Interviewer: The target is peptidase M15A from Desulfotignum: MTNSISINWADYFPYLQPHEFVCNCTQKCGLQNMTKEHMDRLYAARVFVDKEGVKFDIISGSRCGPWNQHEGGSFSSDHLTGEGTDIFVPGSRHRFLILEALMKAGFRRIGIGRTFLHAGSAGRNPQEVCWLY

The starting nanobody, numbered sequentially, is: QVQLQESGGGLEQPGGSLRLSCATSGVTSDIDLLGWYRQAPGKQRELVATFINDDTIVYADFVEGRFTISRDNAKNTVYLQMNGLRPEDTAVYYCHAVLVRVGRPPLTRYWGQGTQVTVSS

Here is the predicted structure of the unmutated complex.
């Protein structure tokens, strides 16, 4: 077990805070394994969106194996390794601006849901992909 | 490229005051966050105060109104006025800047060399 010092959450305050990324499982496992490179990209996206006055609500970050399966995630999901984030998208303007910000920030894996966008960073997964849920 | 140079640290008594300065130079027009962190021996660095984008200011809770961040854009300098100093404020204080960029890497962080603040117990 690495009691990770991989990221210092003070570096992402106030825009992104650790409680927003803890696994949502019903067992309340407490998993929060977000990685520096993913969080740096997400932070940059948040800064771009802040200039537009649009909410940037995190709805999913880290997922433990069981919770990832419960959510219908693939075995290789970005969420399992702290390299996936789902952001709430309540409408078409939000979708456009958040999507634009994710691309500007260098995300190369983007999933488009009806009410959310998935930002993925895991290098083990296909790159330069955008998919529909 | 951004250069950051801190000054103003020193030894103080509890309840005393210090004013830290950070001179900024280089390509400073696009700095997104500019402020102060501190790191005590054996601890992780923590935010003290920062400007965010246009003039929004954020303070860490432990500041409790004792410190004030300010800037003089004509001098390219950011300040931290530290009043009501306590022994637990003893740390190296770092000036810190974040520039967010399109692409990869998406951001660059710049740190000064730090200035020691010591508050006697």
């Amino acid at each position: 077990m690495t009691n990770s010092i991989s990221i210092n959450w003070a570096d992402y305050f106030p825009y992104l805070q650790p409680h927003e990324f803890v696994c949502n499982c019903t067992q309340k496992c407490g998993l929060q394994n977000m990685t520096k490179e993913h969080m740096d990209r997400l932070y940059a996206a948040r800064v771009f969106v802040d200039k537009e006055g649009v909410k940037f609500d995190i709805i999913s970050g880290s997922r433990c194996g069981p919770w990832n399966q419960h959510e219908g995630g693939s075995f290789s999901s970005d969420h399992l390794t702290g390299e996936g984030t789902d952001i709430f998208v309540p409408g078409s303007r939000h979708r456009f601006l958040i999507l634009e910000a994710l691309m500007k920030a260098g995300f190369r894996r983007i999933g488009i849901g009806r009410t959310f966008l998935h930002a993925g960073s895991a290098g083990r997964n296909p790159q330069e992909v955008c998919w529909l849920y | 490229q951004v250069q950051l140079q801190e000054s103003g640290g020193g030894l103080e008594q509890p309840g005393g005051s210090l004013r830290l300065s950070c001179a900024t130079s280089g390509v400073t027009s696009d700095i997104d966050l500019l402020g102060w962190y501190r790191q005590a021996p054996g601890k992780q660095r923590e935010l003290v105060a920062t400007f965010i984008n246009d003039d929004t200011i954020v303070y860490a809770d432990f500041v409790e109104g004792r410190f004030t961040i300010s800037r003089d854009n004509a001098k390219n300098t950011v300040y931290l006025q530290m009043n009501g100093l306590r022994p637990e404020d003893t740390a190296v204080y770092y000036c810190h800047a974040v520039l967010v960029r399109v692409g990869r890497p998406p951001l660059t962080r710049y740190w000064g060399q730090g200035t020691q603040v010591t508050v006697s117990s």

Designer: All structures and outcomes here are computed predictions, not measurements.

Interviewer: The first mutant changes the binder's asparagine 53 to valine, in CDR2, where it hydrogen-bonds to target Asp50. How does binding shift, if at all?

Designer: Predicted binding shifts sharply upward, making this the baseline. Valine rests against target Asp50 and Lys51, whose side-chain carbons probably suit a nonpolar neighbor.

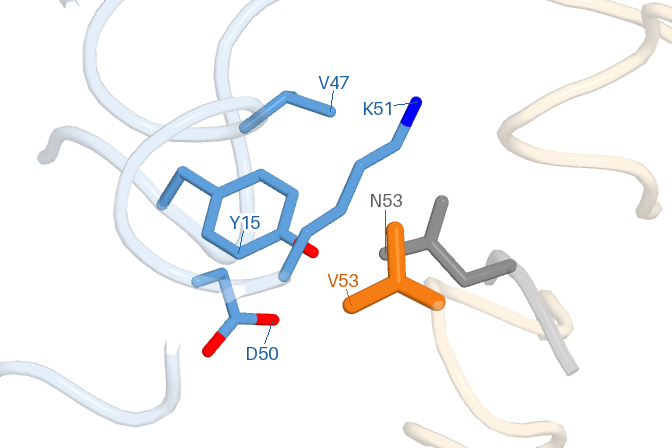
Asparagine 53 (gray) to valine (orange), with target Tyr15, Val47, Asp50 and Lys51 (blue). Throughout, dashed lines are the polar contacts of just the one model drawn; the description keeps to bonds found in a majority of the models.

Interviewer: Take leucine 107 to valine, in CDR3. Leucine contacts target Asp40 and Tyr43. Is affinity gained or lost?

Designer: Neither; predicted affinity is conserved. Valine keeps both contacts and adds target Ala44, so either aliphatic residue seems to fit.

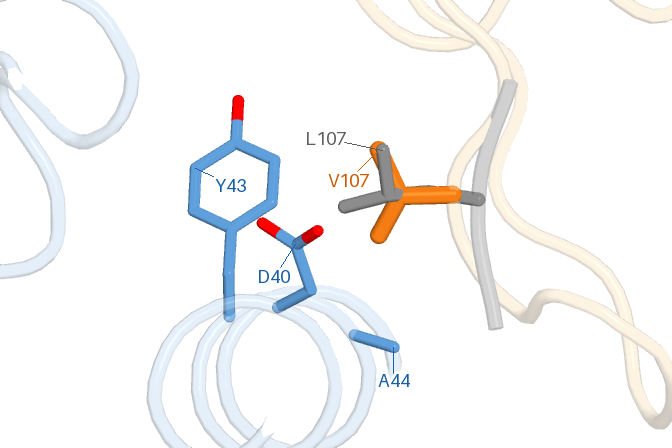
Leucine 107 to valine, with target Asp40, Tyr43 and Ala44.

Interviewer: Now leucine 33 to arginine, in CDR1, with threonine 56 to arginine, in CDR2. Leucine touches target Tyr15; threonine has no stable partner. True or false: binding changes very little.

Designer: True, as modelled. Arg33 hydrogen-bonds to target Tyr43 and Phe13's backbone, while Arg56 engages target Tyr15 and Asp50. Binder Arg45 and Arg109 lose bonds to target Asp11, perhaps cancelling those gains.

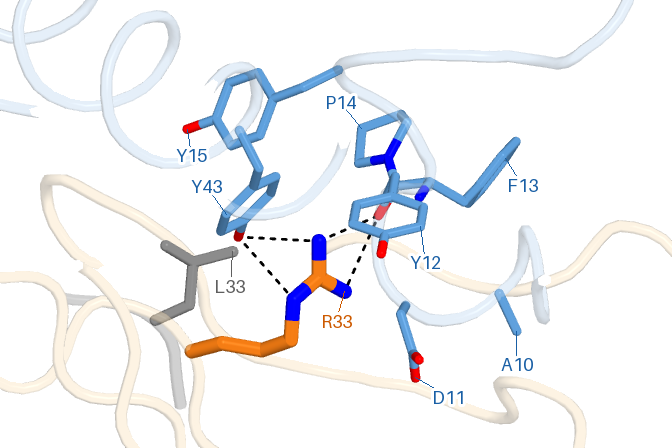
Leucine 33 to arginine, with target Phe13, Tyr15 and Tyr43.

Interviewer: Pair leucine 33 to arginine with aspartate 54 to leucine, at a CDR2 position without lasting contacts. Does binding rise?

Designer: No, predicted binding stays flat. Arg33 again hydrogen-bonds to the target, and Leu54 finds no partner. Binder Asp32 loses its salt bridge to target Lys51, suggesting another trade.

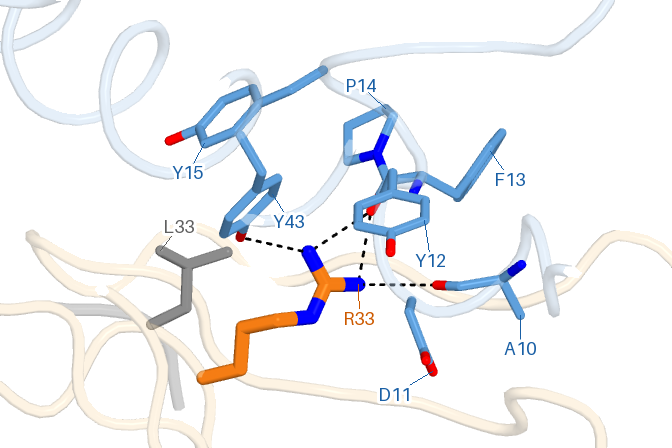
Leucine 33 to arginine, with target Ala10, Phe13 and Tyr43.

Interviewer: Consider isoleucine 52 to leucine, in CDR2, against target Pro14 and Tyr15. Does this mutant lose affinity?

Designer: No, computed affinity is preserved. Leucine covers the same two rings, apparently offering equivalent hydrophobic bulk.

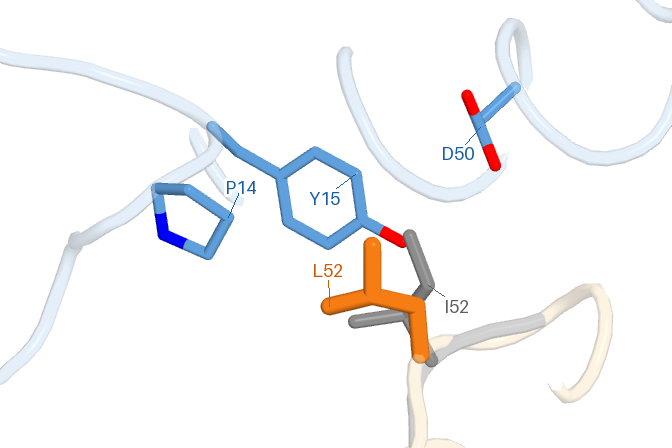
Isoleucine 52 to leucine, with target Pro14 and Tyr15.

Interviewer: How does binding shift with proline 106 to lysine? This CDR3 proline lies against target Asp40 and Arg41.

Designer: Downward, in the prediction. Lysine leaves both, touching target Ala105 and hydrogen-bonding to target Lys104's backbone. Proline's rigid ring may hold the loop in shape.

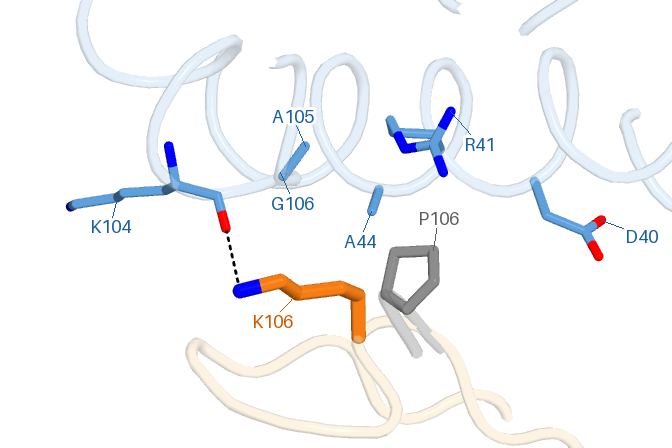
Proline 106 to lysine, with target Asp40, Arg41, Lys104 and Ala105.

Interviewer: Combine arginine 104 to aspartate with leucine 107 to valine. The CDR3 arginine only grazes target Arg41, Gly106 and Arg108. Gain or loss?

Designer: Neither is predicted. Asp104 forms a salt bridge with target Arg41, and Val107 contacts what it did before. Charge pairing at the interface's edge may add little, since water competes for it.

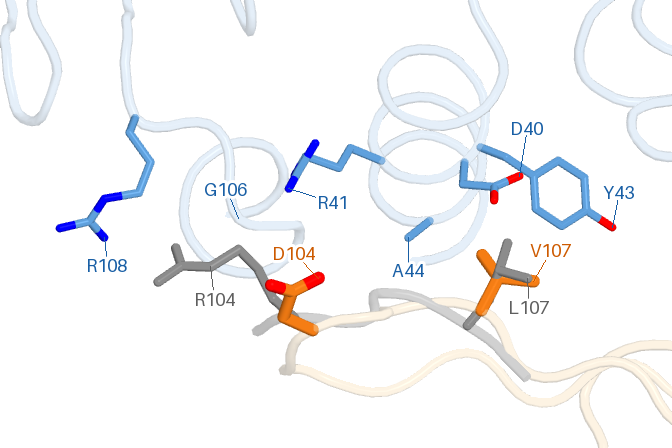
Arginine 104 to aspartate and leucine 107 to valine, with target Asp40, Arg41 and Tyr43.

Interviewer: Next, aspartate 32 to glutamate with isoleucine 52 to tyrosine. The CDR1 aspartate touches target Val47 and pairs with Lys51; isoleucine meets target Pro14 and Tyr15. True or false: little changes.

Designer: False; predicted binding deteriorates badly, and no reliable bound arrangement emerges. Both side chains grow, so crowding is plausible, but neither can be singled out.

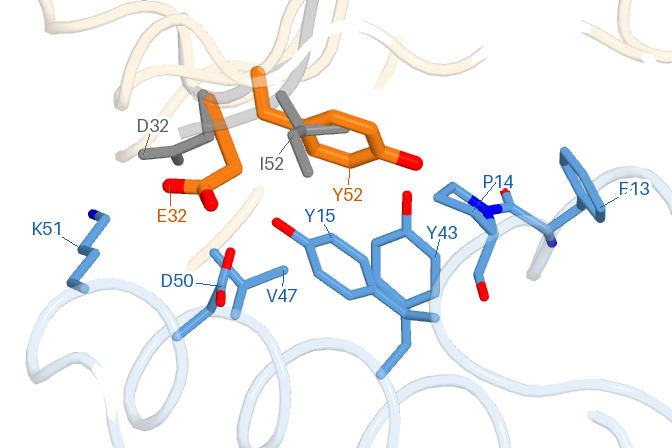
Aspartate 32 to glutamate and isoleucine 52 to tyrosine, overlaid on the baseline pose, with target Pro14, Tyr15, Val47 and Lys51.

Interviewer: Does binding rise after valine 58 to alanine? This CDR2 valine touches target Phe13 and Pro14.

Designer: No, it stays level in the model. Alanine keeps only Pro14, so the Phe13 contact looks dispensable.

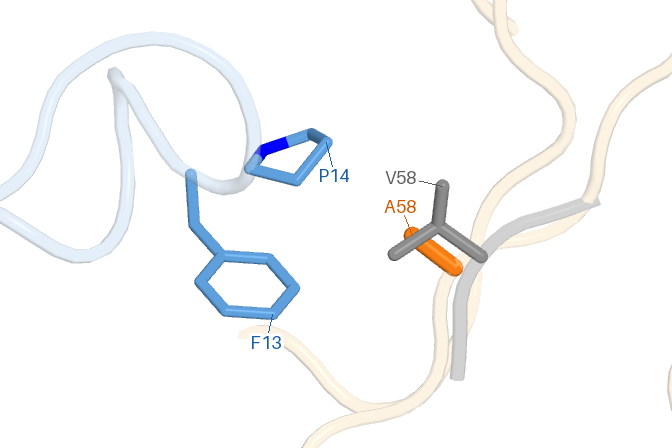
Valine 58 to alanine, with target Phe13 and Pro14.

Interviewer: Take aspartate 32 to lysine with arginine 109 to asparagine. Aspartate pairs with target Lys51; the CDR3 arginine lies along target Asp11, hydrogen-bonding to its backbone. Is affinity lost?

Designer: Yes, predicted affinity drops steeply, leaving the binder's placement uncertain. Lys32 could repel target Lys51, and asparagine may not reach Asp11; either or both could be responsible.

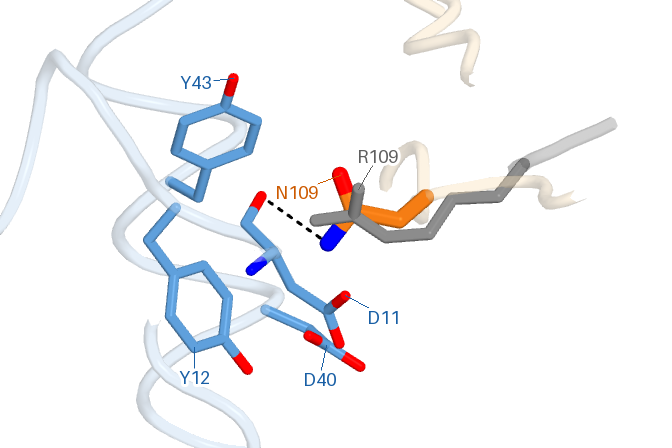
Arginine 109 to asparagine, with target Asp11, Tyr12, Asp40 and Tyr43.

Interviewer: What about valine 58 to leucine with proline 106 to threonine, replacing residues on target Phe13 and Pro14, and Asp40 and Arg41, respectively? Any shift?

Designer: Modelled binding shifts downward. Leu58 keeps only Pro14, while Thr106 moves to target Ala44, Phe48 and Ala105. The lysine result makes losing proline my suspect, though this pair cannot isolate it.

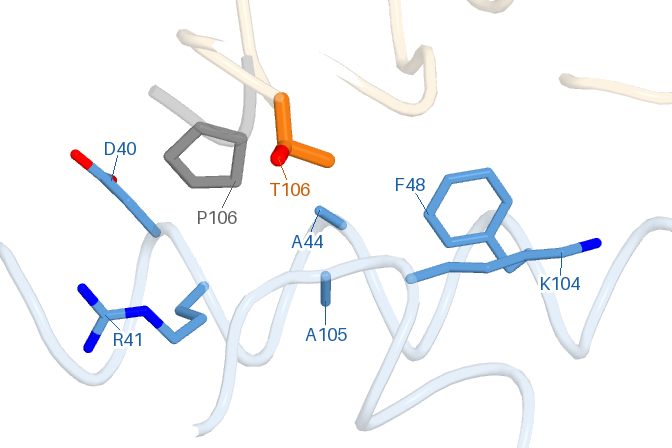
Proline 106 to threonine, with target Asp40, Arg41, Ala44, Phe48 and Ala105.

Interviewer: Now leucine 33 to methionine, beside target Tyr15, with glycine 103 to leucine. This CDR3 glycine makes a backbone-to-backbone hydrogen bond with target Lys104. Is affinity gained or lost?

Designer: Much predicted affinity is lost. Met33 only brushes target Phe13, Pro14 and Tyr43, and Leu103 scarcely reaches Lys104. Both contacts loosen, so I cannot apportion blame.

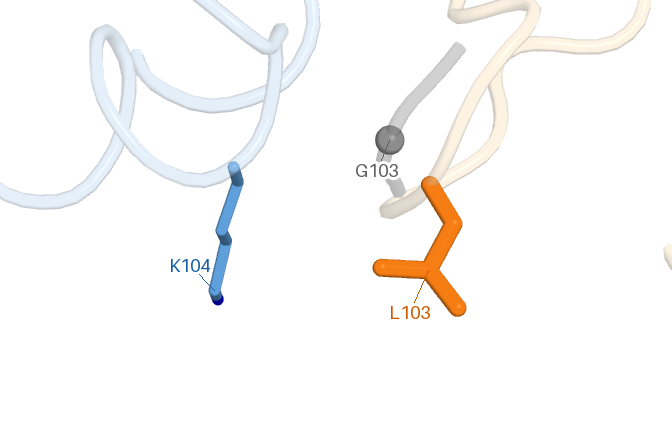
Glycine 103 to leucine, with target Lys104.

Interviewer: True or false: glycine 103 to threonine, alone at that hydrogen-bonding position, changes binding very little.

Designer: True, by prediction. Threonine holds no consistent target contact, so the backbone bond appears optional, and its loss alone is unlikely to explain the previous drop.

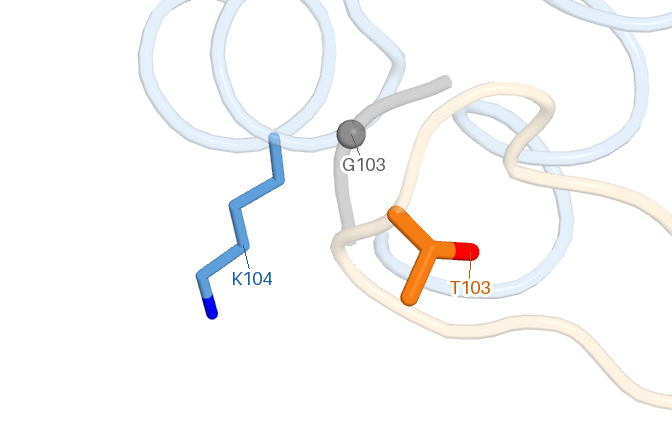
Glycine 103 to threonine, with target Lys104.

Interviewer: Does binding rise after arginine 109 to tyrosine, at the contact with target Asp11?

Designer: No, predicted binding falls heavily. Tyrosine abandons Asp11 and hydrogen-bonds to target Asp40. Arginine's reach and positive charge probably matter more than its bond to the backbone, which an earlier mutant lost without net cost.

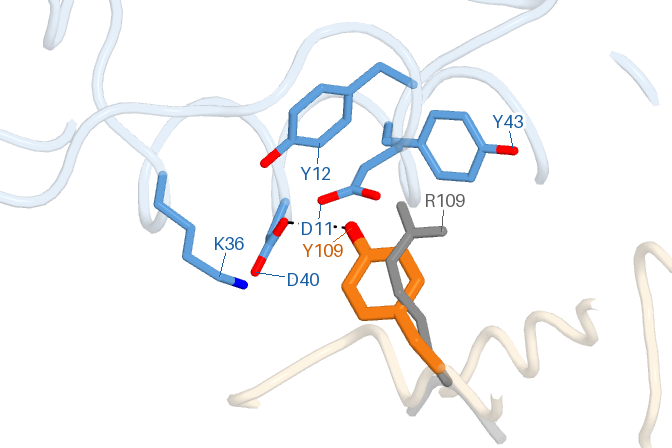
Arginine 109 to tyrosine, with target Asp11 and Asp40.

Interviewer: Combine threonine 56 to arginine with valine 58 to alanine. Threonine lacks a partner; valine touches target Phe13 and Pro14. Does this mutant lose affinity?

Designer: No, it gains predicted affinity, and both edits join the baseline. Arg56 forms a salt bridge with target Asp50, while Ala58 retains Pro14. Alanine alone was neutral, which points to the bridge, here without the losses seen alongside Arg33. The two edits could also cooperate.

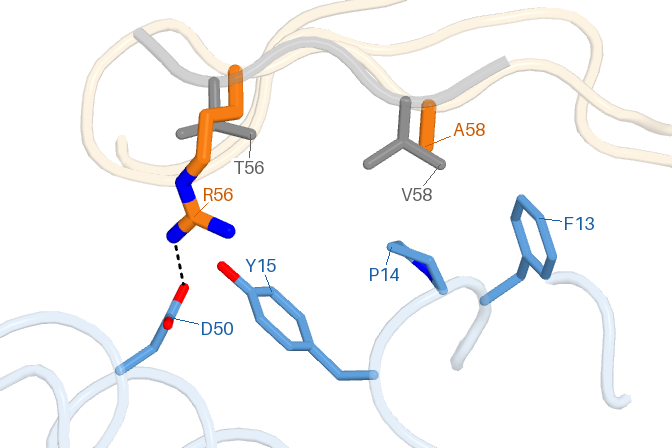
Threonine 56 to arginine and valine 58 to alanine, with target Phe13, Pro14 and Asp50.

Interviewer: How does binding shift with valine 102 to isoleucine, in CDR3, against target Phe48 and Lys104?

Designer: It doesn't appreciably, as computed. Isoleucine keeps both contacts, its extra carbon apparently adding little, so valine stays.

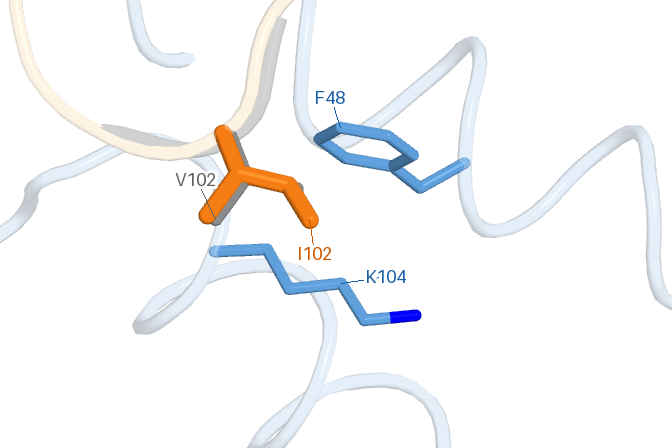
Valine 102 to isoleucine, with target Phe48 and Lys104.

Interviewer: Which design comes out best?

Designer: The one carrying asparagine 53 to valine, threonine 56 to arginine and valine 58 to alanine, predicted to bind far better than the start: QVQLQESGGGLEQPGGSLRLSCATSGVTSDIDLLGWYRQAPGKQRELVATFIVDDRIAYADFVEGRFTISRDNAKNTVYLQMNGLRPEDTAVYYCHAVLVRVGRPPLTRYWGQGTQVTVSS

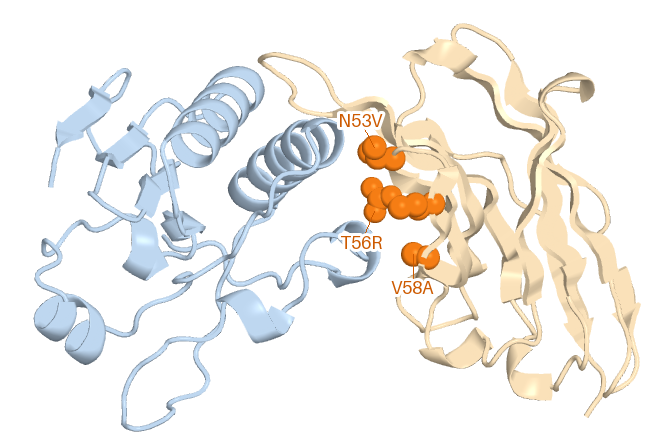
The final complex, target pale blue and binder pale orange, with changed side chains as orange spheres.

Interviewer: What does this target want from a binder?

Designer: The predictions favor nonpolar contact bordered by complementary charges. Binder Val53 rests on target Asp50 and Lys51, which pair with binder Arg56 and Asp32 respectively. Medium aliphatic residues suit binder position 52 over target Pro14 and Tyr15, position 102 against Phe48, and position 107 against Tyr43; alanine suffices at 58. The unedited binder Val100 covers target Ala44, Val47 and Phe48, and framework residues Tyr37, Arg45 and Leu47 meet target Ala10, Asp11 and Phe13.

They also favor keeping binder Pro106, and Arg109 beside target Asp11. Treat changes at binder position 32, tyrosine at 52, and methionine 33 with leucine 103 cautiously, though these fared poorly only in pairs. Avoid adding polar bonds that displace existing ones, since such trades bring no predicted gain.